User: My target is phosphoglycolate phosphatase from Gammaproteobacteria, and my binder is a nanobody.

Target: MSLFEGWPDLVCFDLDGTLIDSVPDISKALDIALQSVGAAKAGEERARAWVGFGSSKLVSQALEWSGISIDTHESCHSAFLKAYFESVSENTTLYPNVEALLKAFKYNGVPMALITNKPSVFVKPILEHFGLSDYFSWQLGGDTLEEKKPSPVPLLHCSESIEAAPERCLMIGDSVADARAAQAANFKSVLVSYGYNHGIELSTLNPDVVIDDLAELLM

Starting nanobody: QVQLQESGGGLVQPGGSLRLSCAASGSISSNDAFGWYRQTPGNQRELVATIVVEDVTKYADSLKGRFTISRENAENTVYLQMNSLKPEDTAIYYCKYQNLDDSFGGDGYWGQGTQVTVSS

Predicted complex (target, then binder):
Amino acid sequence: MSLFEGWPDLVCFDLDGTLIDSVPDISKALDIALQSVGAAKAGEERARAWVGFGSSKLVSQALEWSGISIDTHESCHSAFLKAYFESVSENTTLYPNVEALLKAFKYNGVPMALITNKPSVFVKPILEHFGLSDYFSWQLGGDTLEEKKPSPVPLLHCSESIEAAPERCLMIGDSVADARAAQAANFKSVLVSYGYNHGIELSTLNPDVVIDDLAELLM
Amino acid sequence: QVQLQESGGGLVQPGGSLRLSCAASGSISSNDAFGWYRQTPGNQRELVATIVVEDVTKYADSLKGRFTISRENAENTVYLQMNSLKPEDTAIYYCKYQNLDDSFGGDGYWGQGTQVTVSS
């Protein structure tokens, strides 16, 4: 898809639901945390419906589902964070064509940024596990700057550092936060249909394009 | 707000040891992470070691076995024990604190850095 009559001047990527399917490891850590407070396992299907709003919200939704008192939230959340940190990438996978797309942008001299709301302490081990660290000139977690998506701040941070015009920049993501950050930054936006969208009709978020596979950007 | 004060840097001969300290004060969460990072001129900061929620640790692969991160929770102080130091370990070492409770952005805090110089 030729949004730029050629290559963009900058491409920004979300991580979870765009480049990686992280739900298997998130689900594993959540079930460990639930068992630590005497609750039943939620399973991957439920965890998949709950991810995307941060780990504190994920734990709150699981406790509500299980009927366990919200008073256990702090201990359950701690157990989740420990379990997830210990096994952040064991069952996590790349989506199709991620590496092919990153190589194409790199070969054509397009600077790339990773921009995720995920805490940076989890990001680095994931990127190292998949050998993707060197593709990204910026690796921004939710804590790296003073604001995170849907704020345009992380997108503009990257474009301004190379003096790229926002309309020549692309945000590729899967969620409302990505679409809103791109719109606020005046970036072009691509939303992938396979990510964590919670049943939202992605066209209602007014992205420039919705795609089913990253390979569509190579045509 | 969180403030971080590093100490313990200095000049050391190859093969020597140093212990860096990072004292945190202010709004400290129970669900947090500390990290040690280092930076040489012209390069981005690189992760050395991290400790998550009191006691879960990870290290950069090349440094495993020589460096140990630890934490004294009562004083919110994190240490980096650096053994068998080599000239390539010369860098400014920074402490980072991060609140993991998924609050509004800007929850990462950096210390001022402390210089470690390894030379014969």

What is the site like?

Advisor: The target offers a helix running through Glu74, Leu81, Lys82 and Phe85, a patch around Val121, a helix tip at Ser55, and an acidic loop bearing Asp143 and Glu146. All structures and outcomes here are computed, with nothing measured. Numbering is sequential along each chain, rather than by an antibody scheme. Each variant is compared with the baseline, the best design so far.

User: What about tyrosine in place of both Ser30 and Gly108? In CDR1, Ser30 hydrogen-bonds to target Glu74; in CDR3, Gly108 pairs backbones with target Asp143.

Advisor: Computed binding goes down sharply, and no reliable pose emerges. A bulky ring may crowd the acidic loop, though either replacement could be responsible.

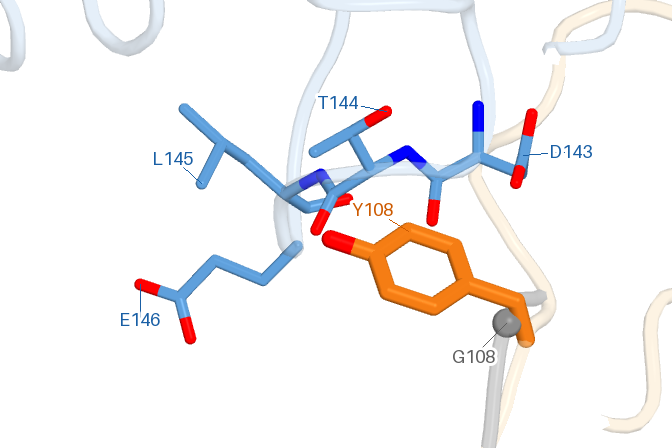
Tyrosine in place of Gly108, overlaid on the baseline pose by target Asp143 and Glu146, with old side chains gray, new ones orange and target residues blue. Each close-up shows one of several predicted models, with close polar atoms joined by dashes; the text goes by what most predictions agree on, which may be fewer bonds.

User: And arginine in place of Gly105, with tyrosine in place of Gly106? In CDR3, Gly105 grazes target Glu146 and Lys148, while Gly106 pairs backbones with that glutamate.

Advisor: This ranks worse, with an uncertain pose. The backbone bond may depend on glycine's flexibility at 106.

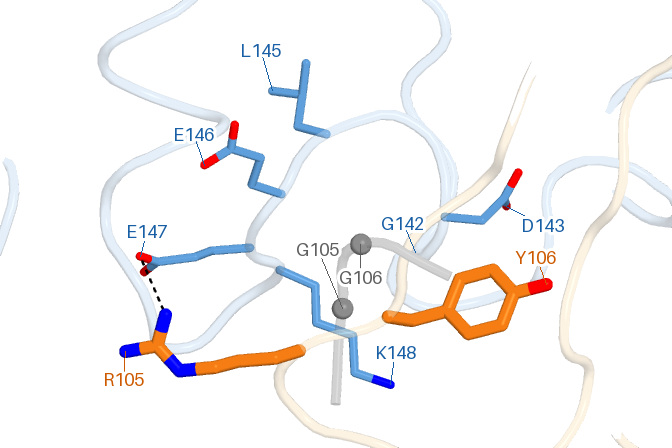
Arginine and tyrosine in place of Gly105 and Gly106, near target Glu146 and Lys148.

User: How about leucine in place of both Asn31 and Phe104, plus serine in place of Gly108? Asn31 in CDR1 hydrogen-bonds to target Ser78 and touches Leu81; Phe104 in CDR3 skims target Lys148.

Advisor: The modelled interaction gets much weaker, with no dependable placement. Leucine cannot make asparagine's side-chain hydrogen bond, which is one possible cause.

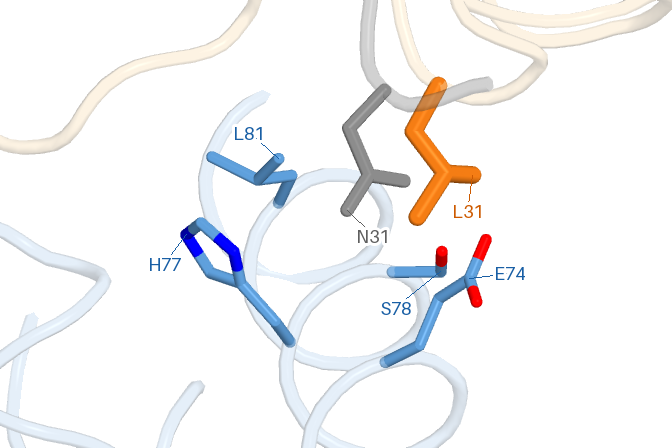
Leucine in place of Asn31, overlaid on the baseline pose by target Ser78 and Leu81.

User: Phenylalanine in place of Lys58, and aspartate in place of Gly105? Lys58 in CDR2 lies against target Phe85 and bonds to its backbone.

Advisor: The pair is expected to hurt badly, and the pose is unresolved. Phenylalanine removes a hydrogen-bond donor, while aspartate may repel the acidic loop.

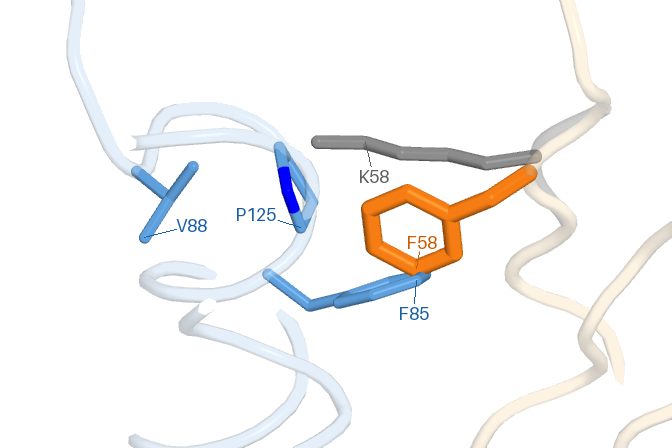
Phenylalanine in place of Lys58, overlaid on the baseline pose by target Phe85.

User: What about tyrosine, asparagine and glutamine in place of Asp55, Gly105 and Gly106, respectively? Asp55 in CDR2 forms a salt bridge with target Lys82.

Advisor: Computed binding goes down, without a trustworthy pose. Losing the charge pair or the flexibility at 106 could explain it.

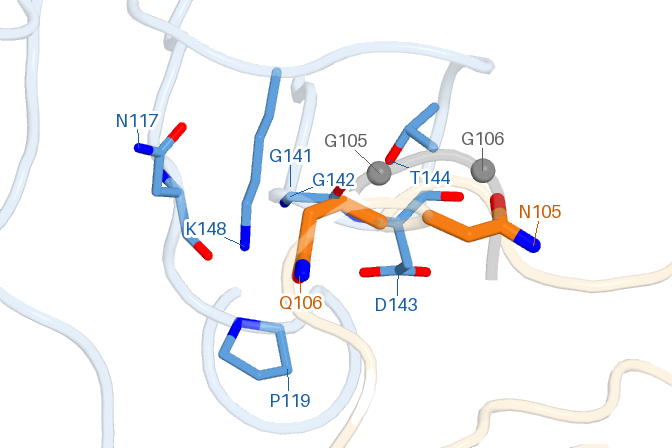
Asparagine and glutamine in place of Gly105 and Gly106, overlaid on the baseline pose by target Asp143 and Lys148.

User: Aspartate in place of Asn31, with histidine in place of Gln98? Gln98 in CDR3 hydrogen-bonds to target Ser120 and Asp143.

Advisor: It ranks far worse, and its contacts are uncertain. Aspartate may repel target Glu74, or histidine's ring may fit poorly beside target Ser120.

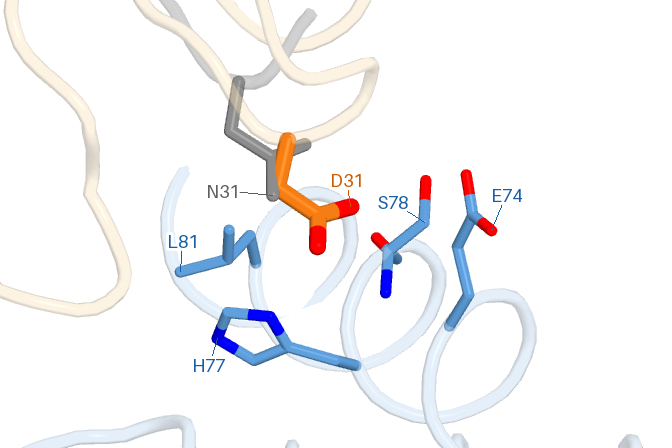
Aspartate in place of Asn31, near target Glu74 and Ser78.

User: And glutamine in place of Asp102, with asparagine in place of Gly105? Asp102 in CDR3 bonds to the backbones of target Ser55 and Ser56, and to the former's hydroxyl.

Advisor: Computed binding drops steeply, leaving no clear pose. A short carboxylate suits the exposed backbone amides at a helix's start, so longer, neutral glutamine probably fits poorly.

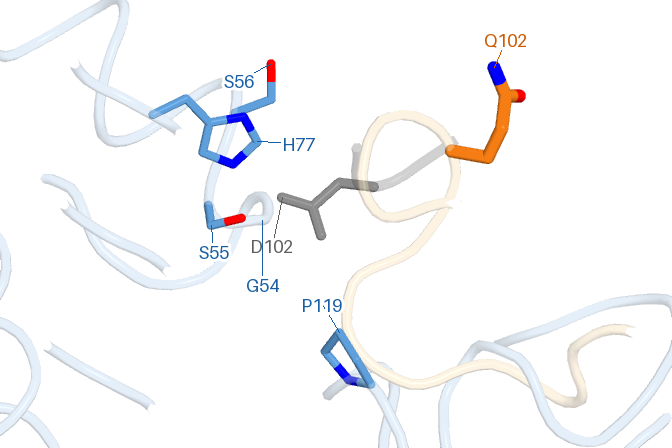
Glutamine in place of Asp102, overlaid on the baseline pose by target Ser55 and Ser56.

User: Histidine in place of Asn31, and valine in place of Thr57, a CDR2 residue that brushes target Phe85?

Advisor: The ranking is essentially unchanged, so the starting design remains the baseline. His31 keeps the bond to target Ser78 and adds others to His77 and the Glu74 backbone. Val57 stays peripheral, while binder Asp102 loses its bond to target Ser56. Gains and losses may cancel.

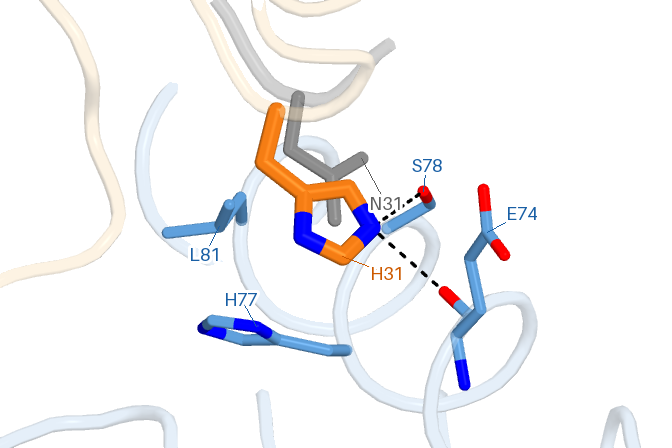
Histidine in place of Asn31, near target Glu74, His77 and Ser78.

User: Glutamate in place of Gln98, and valine in place of Asp107, which sits in CDR3 and grazes target Asp143?

Advisor: The modelled interaction gets far weaker, with no settled pose. Glutamate may repel target Asp143, and valine offers no compensating positive charge.

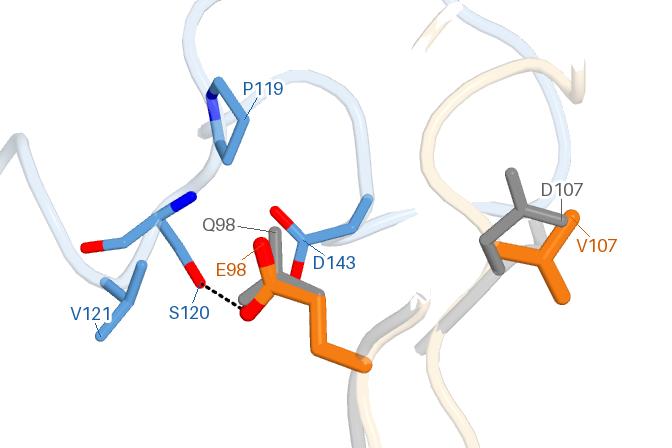
Glutamate and valine in place of Gln98 and Asp107, near target Ser120 and Asp143.

User: How about aspartate in place of Thr50, and arginine in place of Gly108? Thr50 in CDR2 nestles against target Phe85 and Val121.

Advisor: These are expected to hurt considerably, and the nanobody cannot be placed with confidence. Burying a charge against hydrophobic residues is probably costly, and arginine may be too large where the backbones meet.

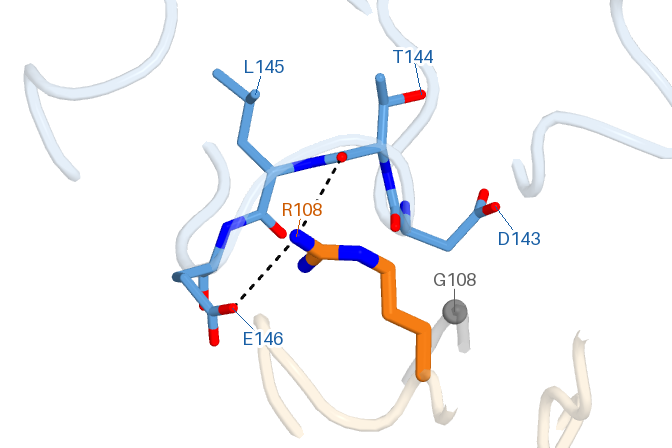
Arginine in place of Gly108, near target Asp143 and Glu146.

User: What about glutamate in place of Gln98, with arginine in place of both Ser30 and Asp107? Ser30 meets target Glu74, and the others lie near target Asp143.

Advisor: Computed binding goes up greatly, and all three enter the baseline. Arg107 forms a salt bridge with target Glu146, and Arg30 rests against target Glu74 without serine's hydrogen bond. Glu98 bonds to target Ser120 despite the like charge of nearby Asp143, and binder Leu100 gains contact with target Phe122. Since Glu98 fares poorly alongside Val107, the arginines probably make the difference by complementing acidic surfaces, though neither is tested alone.

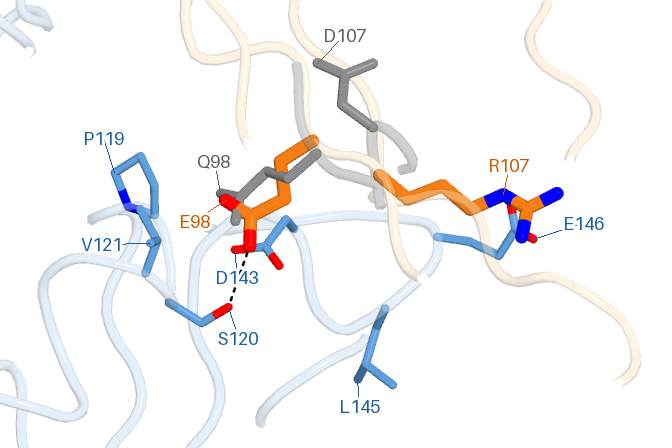
Glutamate and arginine in place of Gln98 and Asp107, near target Ser120, Asp143 and Glu146.

User: And glycine in place of Arg30, with asparagine in place of Asp55? The old residues meet target Glu74 and Lys82, respectively.

Advisor: This variant ranks worse than the new baseline. Gly30 has no consistent contact and Asn55 only skims target Lys82, although binder Glu98 now touches target Val121. Removing two charges that complement the target helix plausibly accounts for the decline.

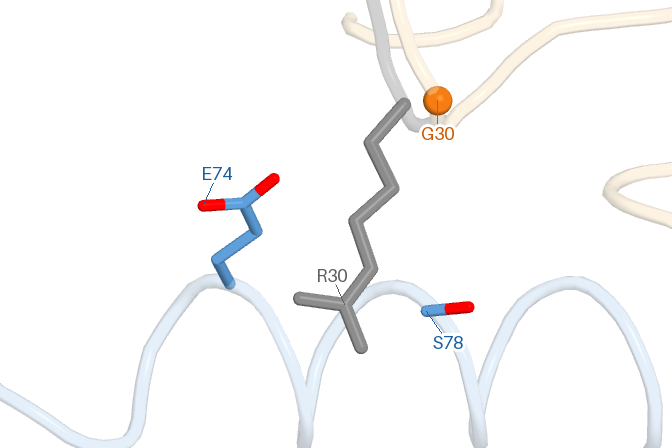
Glycine in place of Arg30, near target Glu74 and Ser78.

User: Histidine in place of Asp55, and tryptophan in place of Lys58? Those are the partners of target Lys82 and Phe85.

Advisor: The modelled interaction weakens greatly. Trp58 spreads across target Phe85, Lys124, Pro125 and Glu128 but lacks lysine's hydrogen bond, and His55 touches target Lys82 without a salt bridge. Binder Asp61 ends up near the like charge of target Glu128, and several CDR3 contacts disappear. The broader packing apparently cannot repay those losses.

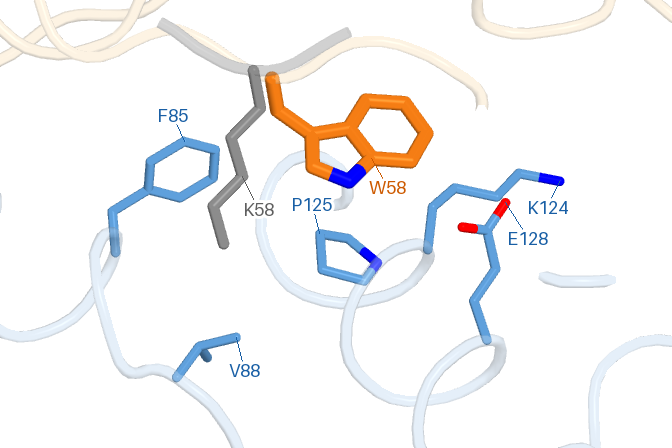
Tryptophan in place of Lys58, near target Phe85, Lys124, Pro125 and Glu128.

User: What about tyrosine in place of Ala33, and phenylalanine in place of Leu100? Ala33 in CDR1 just reaches target Val121; Leu100 in CDR3 sits among target Leu81, Pro119, Val121 and Phe122.

Advisor: Computed binding goes far down, with no convincing pose. Either ring could overfill a space that the smaller residues already fit.

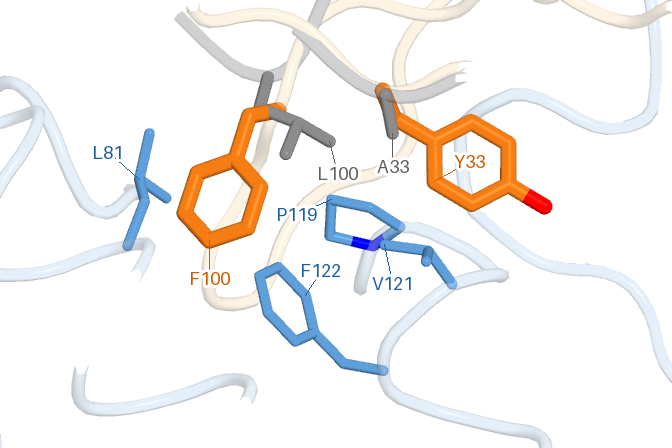
Tyrosine and phenylalanine in place of Ala33 and Leu100, overlaid on the baseline pose by target Leu81, Pro119, Val121 and Phe122.

User: Arginine in place of Phe104, and serine in place of Gly108? Phe104 has no persistent contact in this baseline, while Gly108 still pairs backbones with target Asp143.

Advisor: It ranks better, and both are carried forward. Ser108 keeps the backbone pairing and adds a hydrogen bond and packing with target Asp143, whereas Arg104 finds no regular partner. Binder Glu98 gains a bond to the backbone of target Val121, while binder Asp101 and Ser103 lose contacts with target His77 and Ser56. A small hydroxyl side chain seems to suit 108, though arginine's charge may contribute too. The earlier poor result with Ser108 may therefore reflect its accompanying leucines or the different baseline.

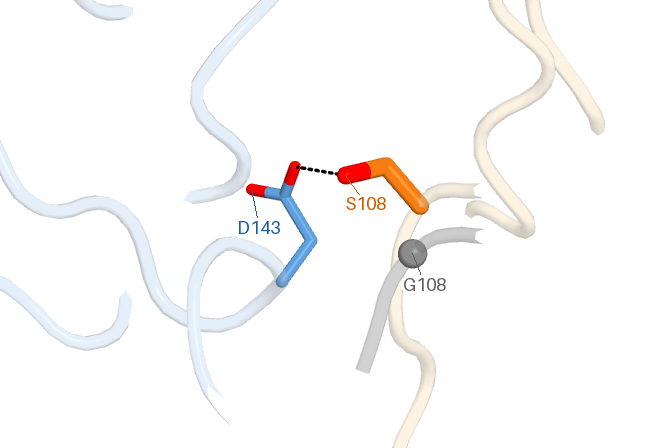
Serine in place of Gly108, beside target Asp143.

User: How about threonine, arginine and glutamate in place of Asn31, Asp55 and Asp101, respectively? Asn31 now bonds to target His77 and Ser78, Asp55 pairs with target Lys82, and Asp101 in CDR3 brushes target Ser56 and His77.

Advisor: Together they are expected to hurt severely, and the pose is in doubt. Arginine would face target Lys82 with a like charge, and threonine may not reach asparagine's partners.

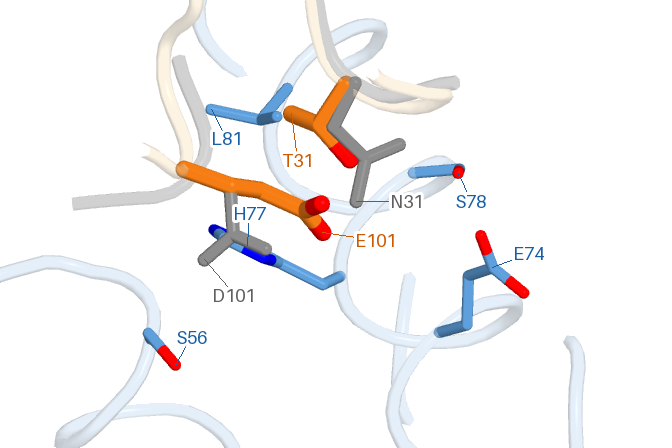
Threonine and glutamate in place of Asn31 and Asp101, overlaid on the baseline pose by target Ser56, His77 and Ser78.

User: And serine, valine and lysine in place of Thr57, Asp102 and Arg107? These respectively graze target Phe85, bond to the helix tip at Ser55, and pair with Glu146.

Advisor: The variant ranks much worse, with no reliable contacts to read. Valine's side chain cannot hydrogen-bond to the helix tip. That fits the result with Gln102, although neither variant isolates the position.

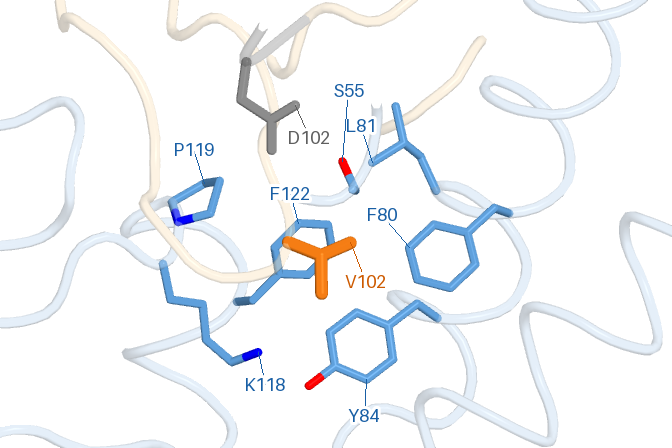
Valine in place of Asp102, overlaid on the baseline pose by target Ser55, Leu81 and Pro119.

User: Tyrosine in place of Ser29 in CDR1, and proline in place of Gly105? Neither holds a lasting target contact in this baseline.

Advisor: The modelled interaction gets stronger, and both join the baseline. Neither new residue consistently touches the target, and binder Tyr37 loses contact with target Lys124, so the contacts do not explain the gain. Proline might stiffen CDR3 in a useful shape, but that is speculation.

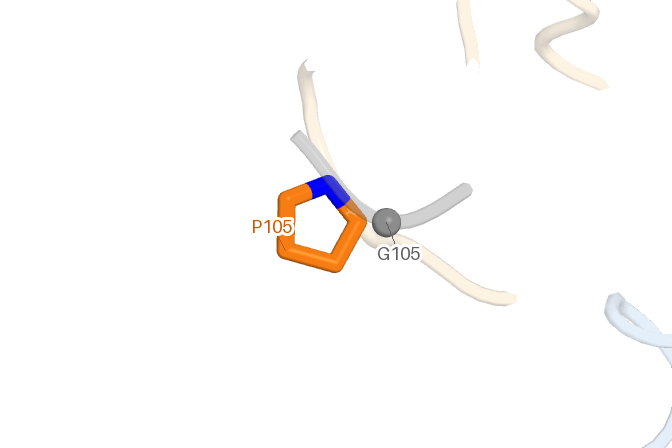
Proline in place of Gly105, with no target residue close enough to be drawn.

User: Which design comes out best, and what does this target want from a binder?

Advisor: That last baseline ranks far better than the start and has a confidently predicted interface. It carries Tyr29, Arg30, Glu98, Arg104, Pro105, Arg107 and Ser108.

Final nanobody: QVQLQESGGGLVQPGGSLRLSCAASGSIYRNDAFGWYRQTPGNQRELVATIVVEDVTKYADSLKGRFTISRENAENTVYLQMNSLKPEDTAIYYCKYENLDDSRPGRSYWGQGTQVTVSS

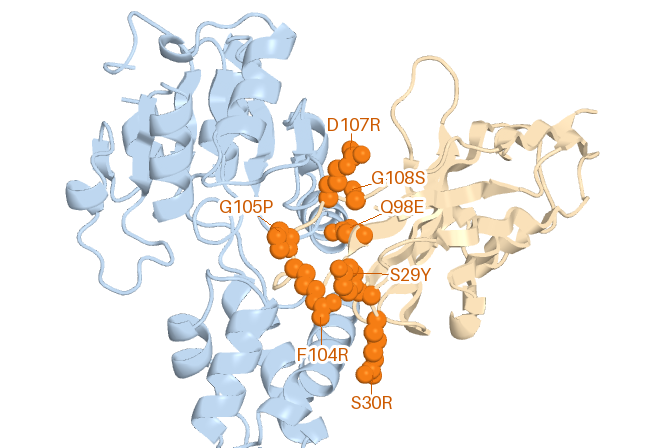
The whole final complex, with the target pale blue, the binder pale orange and side chains that differ from the start as orange spheres.

The predictions favor compact side chains at the hydrophobic centre: binder Thr50, Val52, Val53 and Val56 along target Leu81, Lys82 and Phe85, and binder Leu100 against target Pro119 and Val121. Around these, they favor matched polar partners: Asn31 for target His77 and Ser78 (histidine appears tolerated), Asp55 for target Lys82, Lys58 for the target Phe85 backbone, and Asp102 for the helix tip.

Toward the target's acidic residues, they favor positive charge from binder Arg30, Lys96 and Arg107, together with a small hydrogen-bonding serine at 108. In that company, binder Glu98 bonds to the backbones of target Ser120 and Val121.

The predictions disfavor extra bulk at binder positions 33, 100 and 106, large residues at 108, aromatic rings at 58, an acid at 50, and losing the aspartate at 55 or 102. Since every variant combines replacements, each of these preferences remains an inference.